# Mutating a nanobody against a Streptomyces recombinase-type protein

The target is a Streptomyces protein containing a resolvase/invertase-type recombinase catalytic domain, and the sequence here may cover just one domain.

Target sequence: MVTDTPTAYGYIRVRAEVGDDELRLVESELGKYAEAHGLELVHILYEDGPGISPDRLVRRLLRDDVHHVIVPSLQQVTEHRLIGGLLEAAIEREAGAALHEASALSGPVSSL

Starting nanobody: EVQLVESGGGLVQAGGSLRLSCVASGITVSKHAMAWYRQPPGNERDWVATIARKKILYADSVKGRFTVSRDNAKNTLYLQMNSLEPEDTATYYCWDFRNSIWGQGTLVTVSS

The two are predicted to dock like this:
């Protein structure tokens, strides 16, 4: 029996120095992650301002009843560790959604 | 190979209607989350609507005026645009979240 595929938002920080080819690769990475993890990617929200807006993302997740967010990595979204932690907490606690990082680069080597 | 071809754009008076089409090949539109985006002249590309297996989502600016649909027999995604306003002027693109691919776009110009 095929169960329903839960939906996911993508969330990507777009900085002025990022070219179209790099952005396409990041988008492809999110799509591949979603497929591999049984998620249906239904929207990518691009953050192109001077910082990120966790409230905007949370409002959209709640409005659309989406409970999964895929980022390339928390570092891709923001270099500021405190801001990354606030984003993660907002997604999990305020939107009731799971945060996924598509990139393996944030994985096991960072604990030391 | 995946290809998306948009059509149906043109010049229309404010208050008018247009229907855009996106013919897909290399994918099955009923099996993938598909979206419409638009890029107003000189501005960033904005999300318009998504049709997924169990959800249809709209940007606030188009909700109630635009309707996304698909015809599985023709493997075609549609965007019905009603009550058009000058701020709807943009190049409209369809998007496949799984393969992260854009079509070539179709220009919609809404004159006042």
């Amino acid at each position: 029996m095929v169960t329903d595929t839960p939906t996911a938002y993508g969330y990507i920080r777009v900085r002025a120095e990022v070219g179209d080819d790099e952005l396409r690769l990041v988008e492809s990475e999110l799509g591949k992650y979603a497929e591999a993890h049984g998620l249906e990617l239904v929207h990518i929200l691009y953050e192109d301002g001077p910082g990120i807006s966790p409230d905007r993302l949370v409002r959209r997740l709640l409005r659309d009843d989406v409970h999964h967010v895929i980022v390339p990595s928390l570092q891709q979204v923001t270099e500021h560790r405190l801001i990354g932690g606030l984003l993660e907490a907002a997604i999990e606690r305020e939107a009731g959604a799971a945060l996924h990082e598509a990139s393996a680069l944030s994985g096991p080597v960072s604990s030391l | 190979e995946v290809q998306l071809v948009e059509s149906g754009g043109g010049l229309v008076q404010a208050g008018g209607s247009l229907r855009l089409s996106c013919v897909a090949s290399g994918i099955t539109v009923s099996k993938h989350a598909m979206a419409w985006y638009r890029q107003p002249p000189g501005n960033e590309r904005d999300w318009v609507a998504t049709i997924a297996r169990k959800k249809i989502l709209y940007a606030d600016s188009v909700k109630g005026r635009f309707t996304v649909s698909r015809d599985n027999a023709k493997n075609t995604l549609y965007l019905q645009m009603n009550s058009l306003e000058p701020e709807d002027t943009a190049t409209y693109y369809c998007w496949d979240f799984r393969n992260s691919i854009w079509g070539q776009g179709t220009l919609v110009t809404v004159s006042s």

The target site spans helical residues (including R24, E27, S28, E35, R63 and D64), strand residues T7, H43 and I44, and loops around D4, V42 and D65. Numbering is sequential along each chain and follows no antibody scheme. All structures and binding outcomes here come from prediction, not measurement.

## Trial 1: R98Q

The first mutation replaces R98 in CDR3 of the starting nanobody, which has no reliable pose from which to read contacts. The change is predicted to be advantageous, and this variant becomes the current lead. Q98 rests against target E35 and hydrogen-bonds to it. Arginine could in principle pair with glutamate, so the shorter amide probably wins on fit.

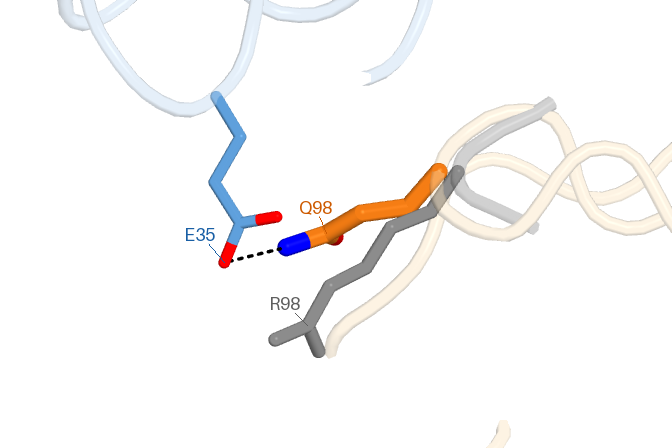
R98Q beside target E35, with the old side chain gray, the new one orange and target residues blue. Each close-up shows one of several predicted models, with close polar atoms joined by dashes; a bond that most other predictions lack is treated as absent in the text.

## Trial 2: K54S

Serine replaces K54 of CDR2, which forms a salt bridge with target D4. Predicted affinity is about the same, and the mutation is not kept. S54 still touches D4, and binder K55 gains contact with target V66, perhaps offsetting the lost charge pair.

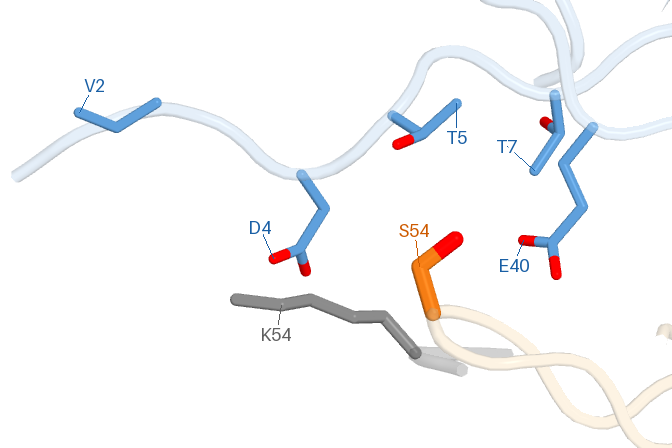
K54S with target D4, T5, T7 and E40.

## Trial 3: L57Y

L57 of CDR2, which lies against target V42 and D64, becomes tyrosine. The modelled interaction gets much weaker. No reliable pose emerges, suggesting that the larger ring is hard to accommodate here.

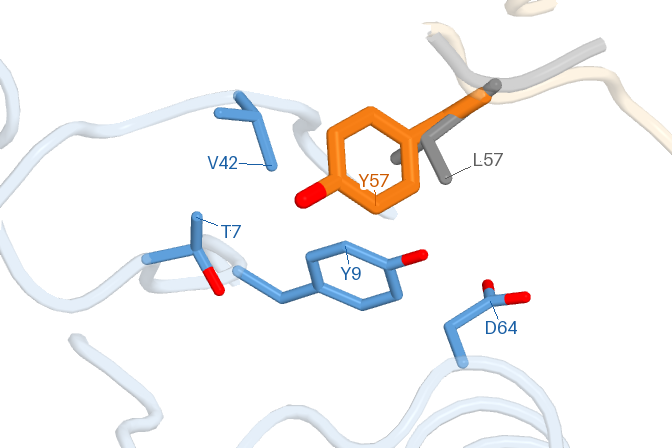
L57Y with target T7, Y9, V42 and D64.

## Trial 4: L57I

The same leucine, beside target V42 and D64, is exchanged for its isomer. Predicted affinity is lower, and the pose is uncertain. Isoleucine is similarly hydrophobic but branches nearer the backbone, so shape seems to matter.

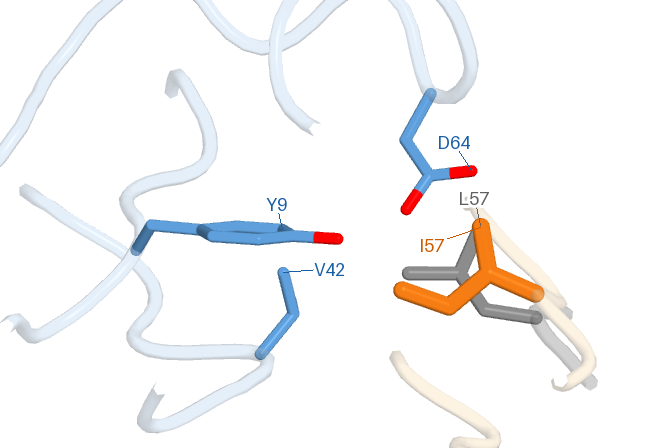
L57I with target Y9, V42 and D64.

## Trial 5: A33R

In CDR1, arginine replaces A33, whose methyl group meets target E40. This is predicted to be severely damaging. The nanobody has no dependable placement, and crowding probably outweighs any attraction to the glutamate.

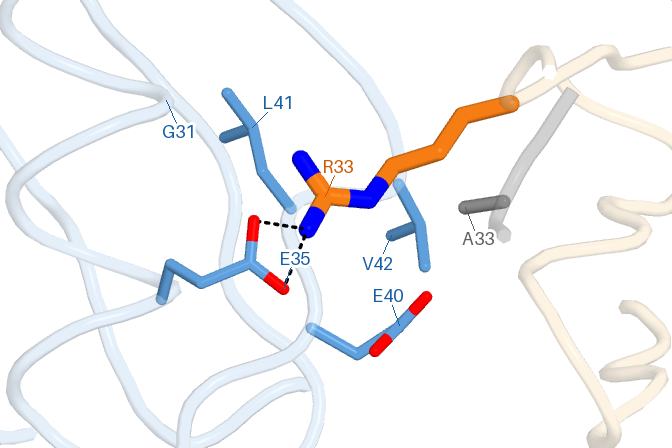
A33R near target E35, E40, L41 and V42.

## Trial 6: S100R

S100 of CDR3 touches target S28 and hydrogen-bonds to the backbone of E27 and S28. Arginine here is predicted to diminish binding sharply. The pose becomes unreliable, plausibly because a position so close to the helix lacks room for a long side chain.

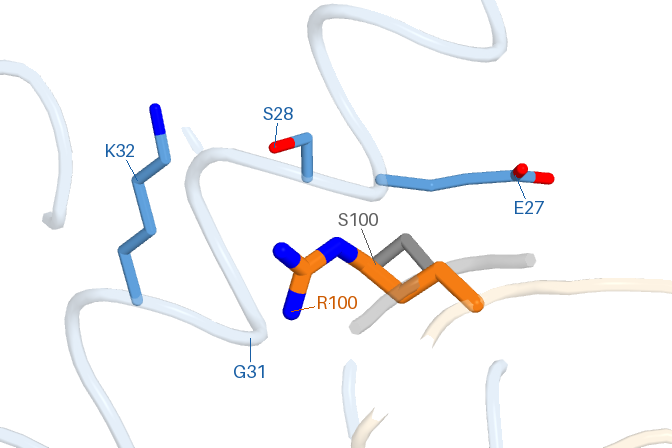
S100R with target E27, S28, G31 and K32.

## Trial 7: A33L/Q98N

This pair enlarges binder A33, next to target E40, and shortens Q98, the hydrogen-bond partner of target E35. Predicted affinity is far lower, with no trustworthy pose. Leucine may crowd the loop or asparagine may fall short of E35, but the trial cannot separate the two.

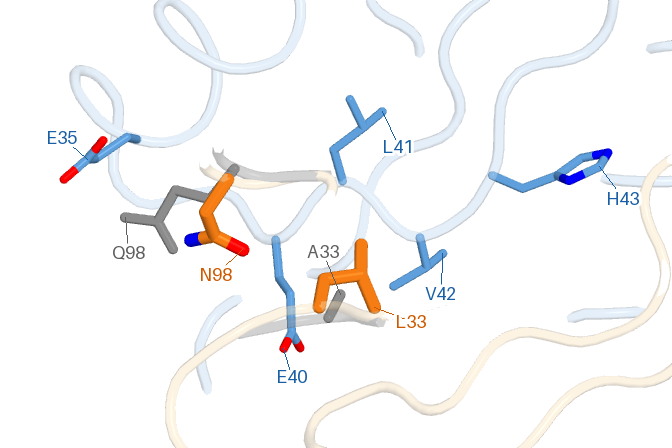
A33L/Q98N laid onto the earlier design's pose, with target E35, E40 and V42.

## Trial 8: S100A

Alanine removes the hydroxyl of binder S100, a residue hydrogen-bonded to the backbone of target E27 and S28. The modelled interaction gets much stronger, making R98Q/S100A the current lead. A100 nestles against both residues. Its methyl group may fit the helix closely without the cost of stripping water from a hydroxyl.

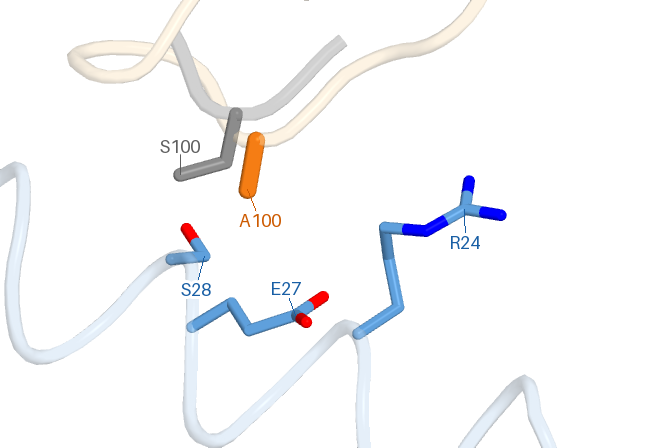
S100A beside target R24, E27 and S28.

## Trial 9: A100L

Leucine extends the binder's A100 side chain where it meets target E27 and S28. The mutation is predicted to be highly damaging and leaves the pose unresolved. Hydrophobicity apparently helps here only if the side chain stays small.

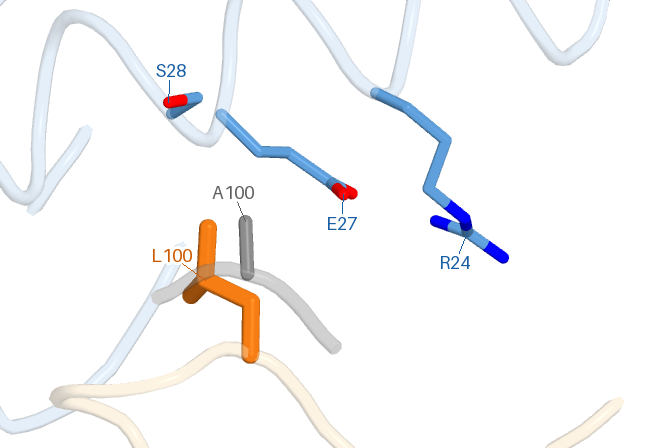
A100L beside target R24, E27 and S28.

## Trial 10: W95F/A100G

Two CDR3 residues shrink: W95, which contacts target R24 and E27, and A100, which contacts E27 and S28. Together they are predicted to diminish binding. F95 touches target E27 and I44, G100 only grazes the helix, and binder A33 loses target V42. New hydrogen bonds from binder Y37 to the target's I44 backbone and from binder W102 to E27 seem not to repay the lost packing. Neither mutation can be blamed alone.

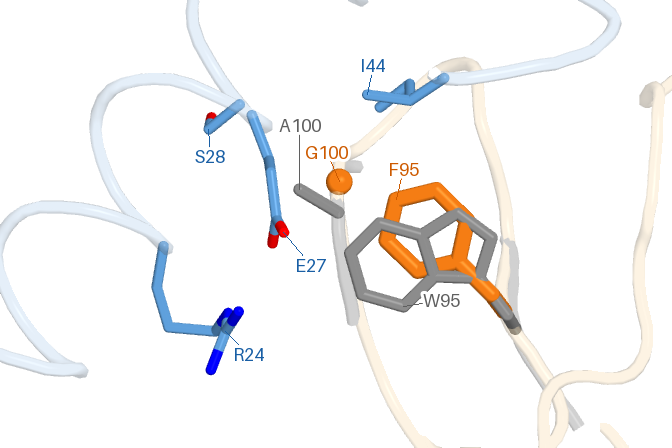
W95F/A100G with target R24, E27, S28 and I44.

## Trial 11: A100Y

Tyrosine takes the place of binder A100 against target E27 and S28. Predicted affinity is much lower. As with arginine and leucine, no convincing pose remains, again pointing to limited space.

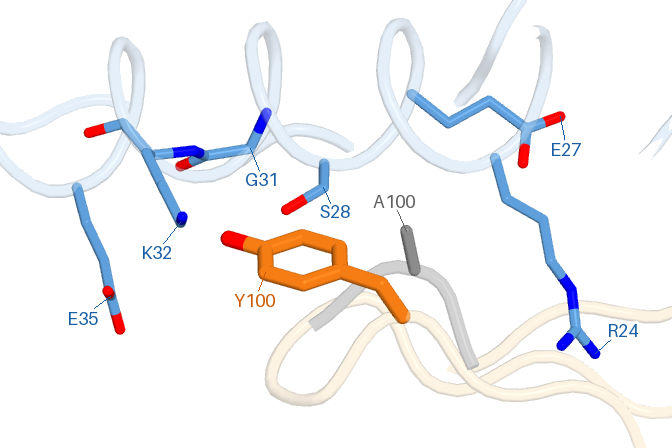
A100Y with target E27, S28, G31 and K32.

## Trial 12: F97S

Serine replaces F97 of CDR3, whose ring lies across target L41, V42, H43 and I44. The modelled interaction gets far weaker. S97 reaches only L41, and binder W95 loses target E27. Binder Y37, K55 and W102 gain hydrogen bonds to the target's I44 backbone, T7 and E27 respectively, but these apparently cannot replace the ring's broad packing.

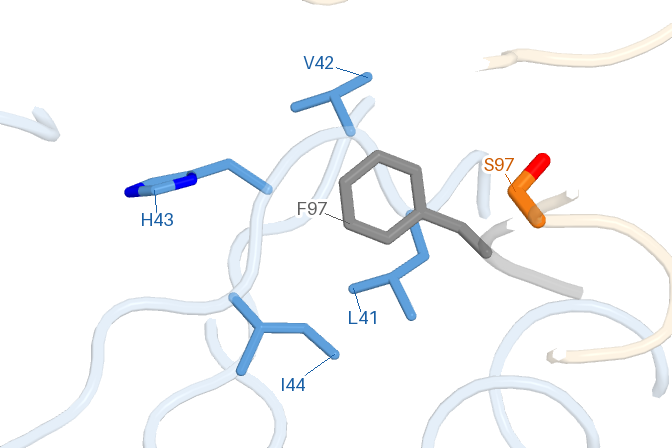
F97S with target L41, V42, H43 and I44.

## Trial 13: L57N

Binder L57, against target V42 and D64, becomes a polar residue of similar shape. This is predicted to diminish binding greatly, and the placement is uncertain. An amide is probably a poor partner for the nonpolar V42.

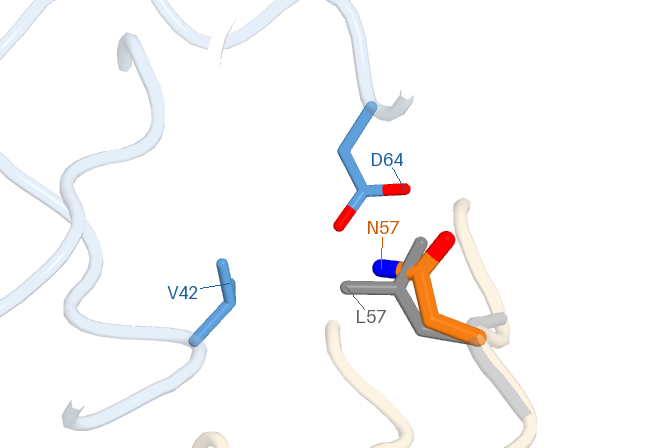
L57N laid onto the earlier design's pose, with target V42 and D64.

## Trial 14: L57P/F97Y

Proline replaces binder L57 beside target V42 and D64, while F97 gains a hydroxyl over target L41 to I44. The combination is predicted to be very damaging. With no reliable pose, contacts cannot show which mutation is responsible.

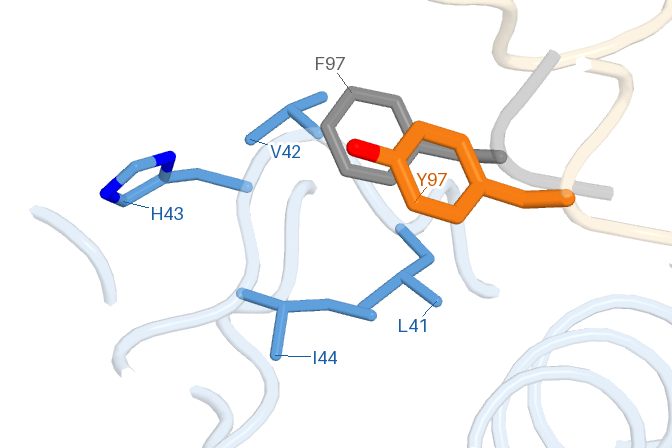
F97Y with target L41, V42, H43 and I44.

## Trial 15: L57P

Proline alone now replaces the binder leucine that contacts target V42 and D64. Predicted affinity is again far below that of the current lead, and the pose is unresolved. Proline removes leucine's reach and may distort the backbone. It is enough to account for the previous result, leaving the effect of F97Y unknown.

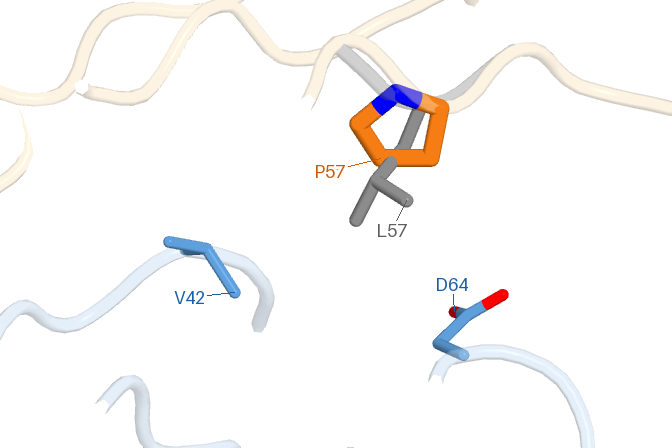
L57P laid onto the earlier design's pose, with target V42 and D64.

## Trial 16: M34L/K54S

Leucine replaces M34 of CDR1, which makes no consistent target contact, and serine replaces K54, the salt-bridge partner of target D4. The pair is predicted to boost binding, and both mutations join the current lead. L34 also lacks a lasting contact, S54 brushes target D4, T5, T7 and E40, and binder K55 gains target V66.

K54S alone gives that same V66 contact in trial 2 without benefit, so the contacts do not explain the gain. L34 may help from within the fold, but it is never tested alone.

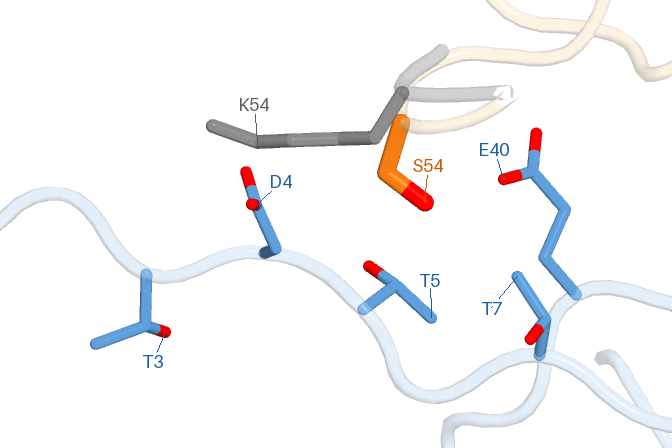
K54S with target D4, T5, T7 and E40.

## Trial 17: S54G

Glycine replaces binder S54, which lightly touches target D4, T5, T7 and E40. The modelled interaction gets weaker. G54 retains only faint contact with D4 and E40, and its flexibility may loosen CDR2.

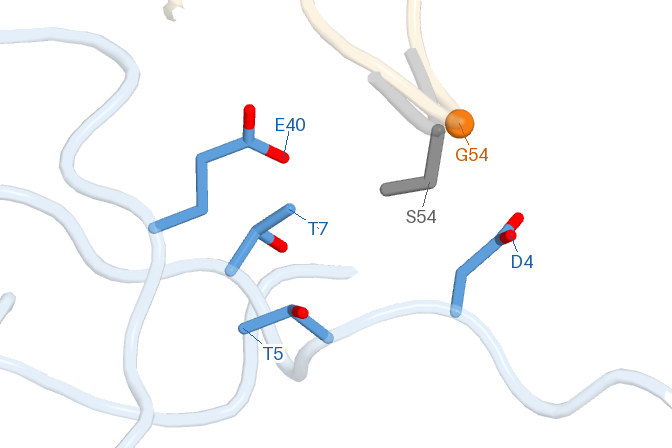
S54G with target D4, T5, T7 and E40.

## Trial 18: L57Y/F97P

Binder L57, on target V42 and D64, becomes tyrosine, and F97, on target L41 to I44, becomes proline. Predicted affinity is far lower. Y57 keeps leucine's partners and hydrogen-bonds to target T7, but P97 touches only L41, and binder K55 loses target T7, D65 and V66. Binder Y37 adds hydrogen bonds to target H43 and the I44 backbone, as does S54 to target D4. Lost packing probably outweighs these gains, though either mutation could contribute.

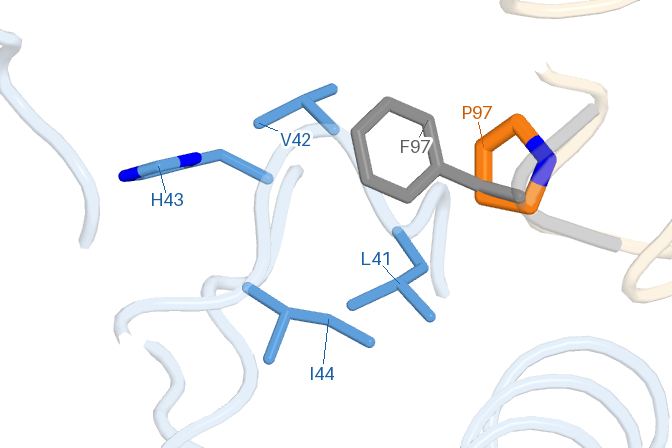
F97P with target L41, V42, H43 and I44.

## Final design: M34L/K54S/R98Q/S100A

The best design comes from trial 16, with a confidently modelled interface and far higher predicted affinity than the start.

Final sequence: EVQLVESGGGLVQAGGSLRLSCVASGITVSKHALAWYRQPPGNERDWVATIARSKILYADSVKGRFTVSRDNAKNTLYLQMNSLEPEDTATYYCWDFQNAIWGQGTLVTVSS

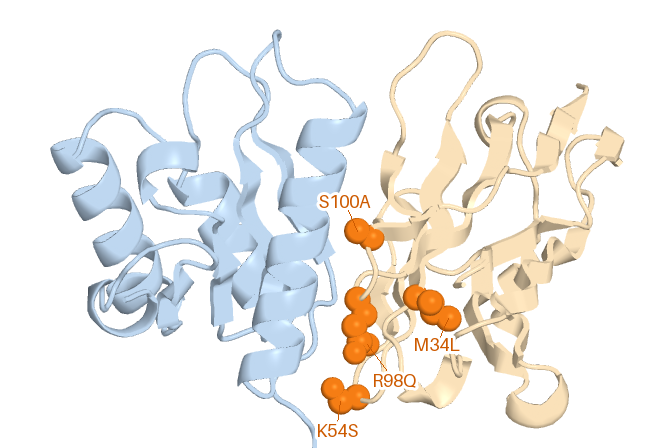
The whole final complex, with the target pale blue, the binder pale orange and side chains that differ from the start as orange spheres.

## What this target wants from a binder

The predictions favor hydrophobic coverage of target L41 to I44. Binder F97 spreads an aromatic ring across that stretch, while L57 meets V42 and D64 and outperforms every replacement tried. Alanine is favored where space appears tight: at binder position 100 against target E27 and S28, and at 33 against E40 and V42. Glutamine at 98 supplies a neutral hydrogen-bond partner for target E35.

Polar contacts, untested by mutation, complete the modelled interface. Binder T50 hydrogen-bonds to the target's V42 backbone, R53 to target T5 and E40, and K55 to the target's D64 and D65 backbone, while binder D60 forms a salt bridge with target R63. The salt bridge from binder position 54 appears dispensable, and serine there is favored over glycine.

The predictions argue against bulk at binder positions 33 and 100, against adding arginine merely because target glutamates lie nearby, and against trading the ring at 97 for scattered hydrogen bonds.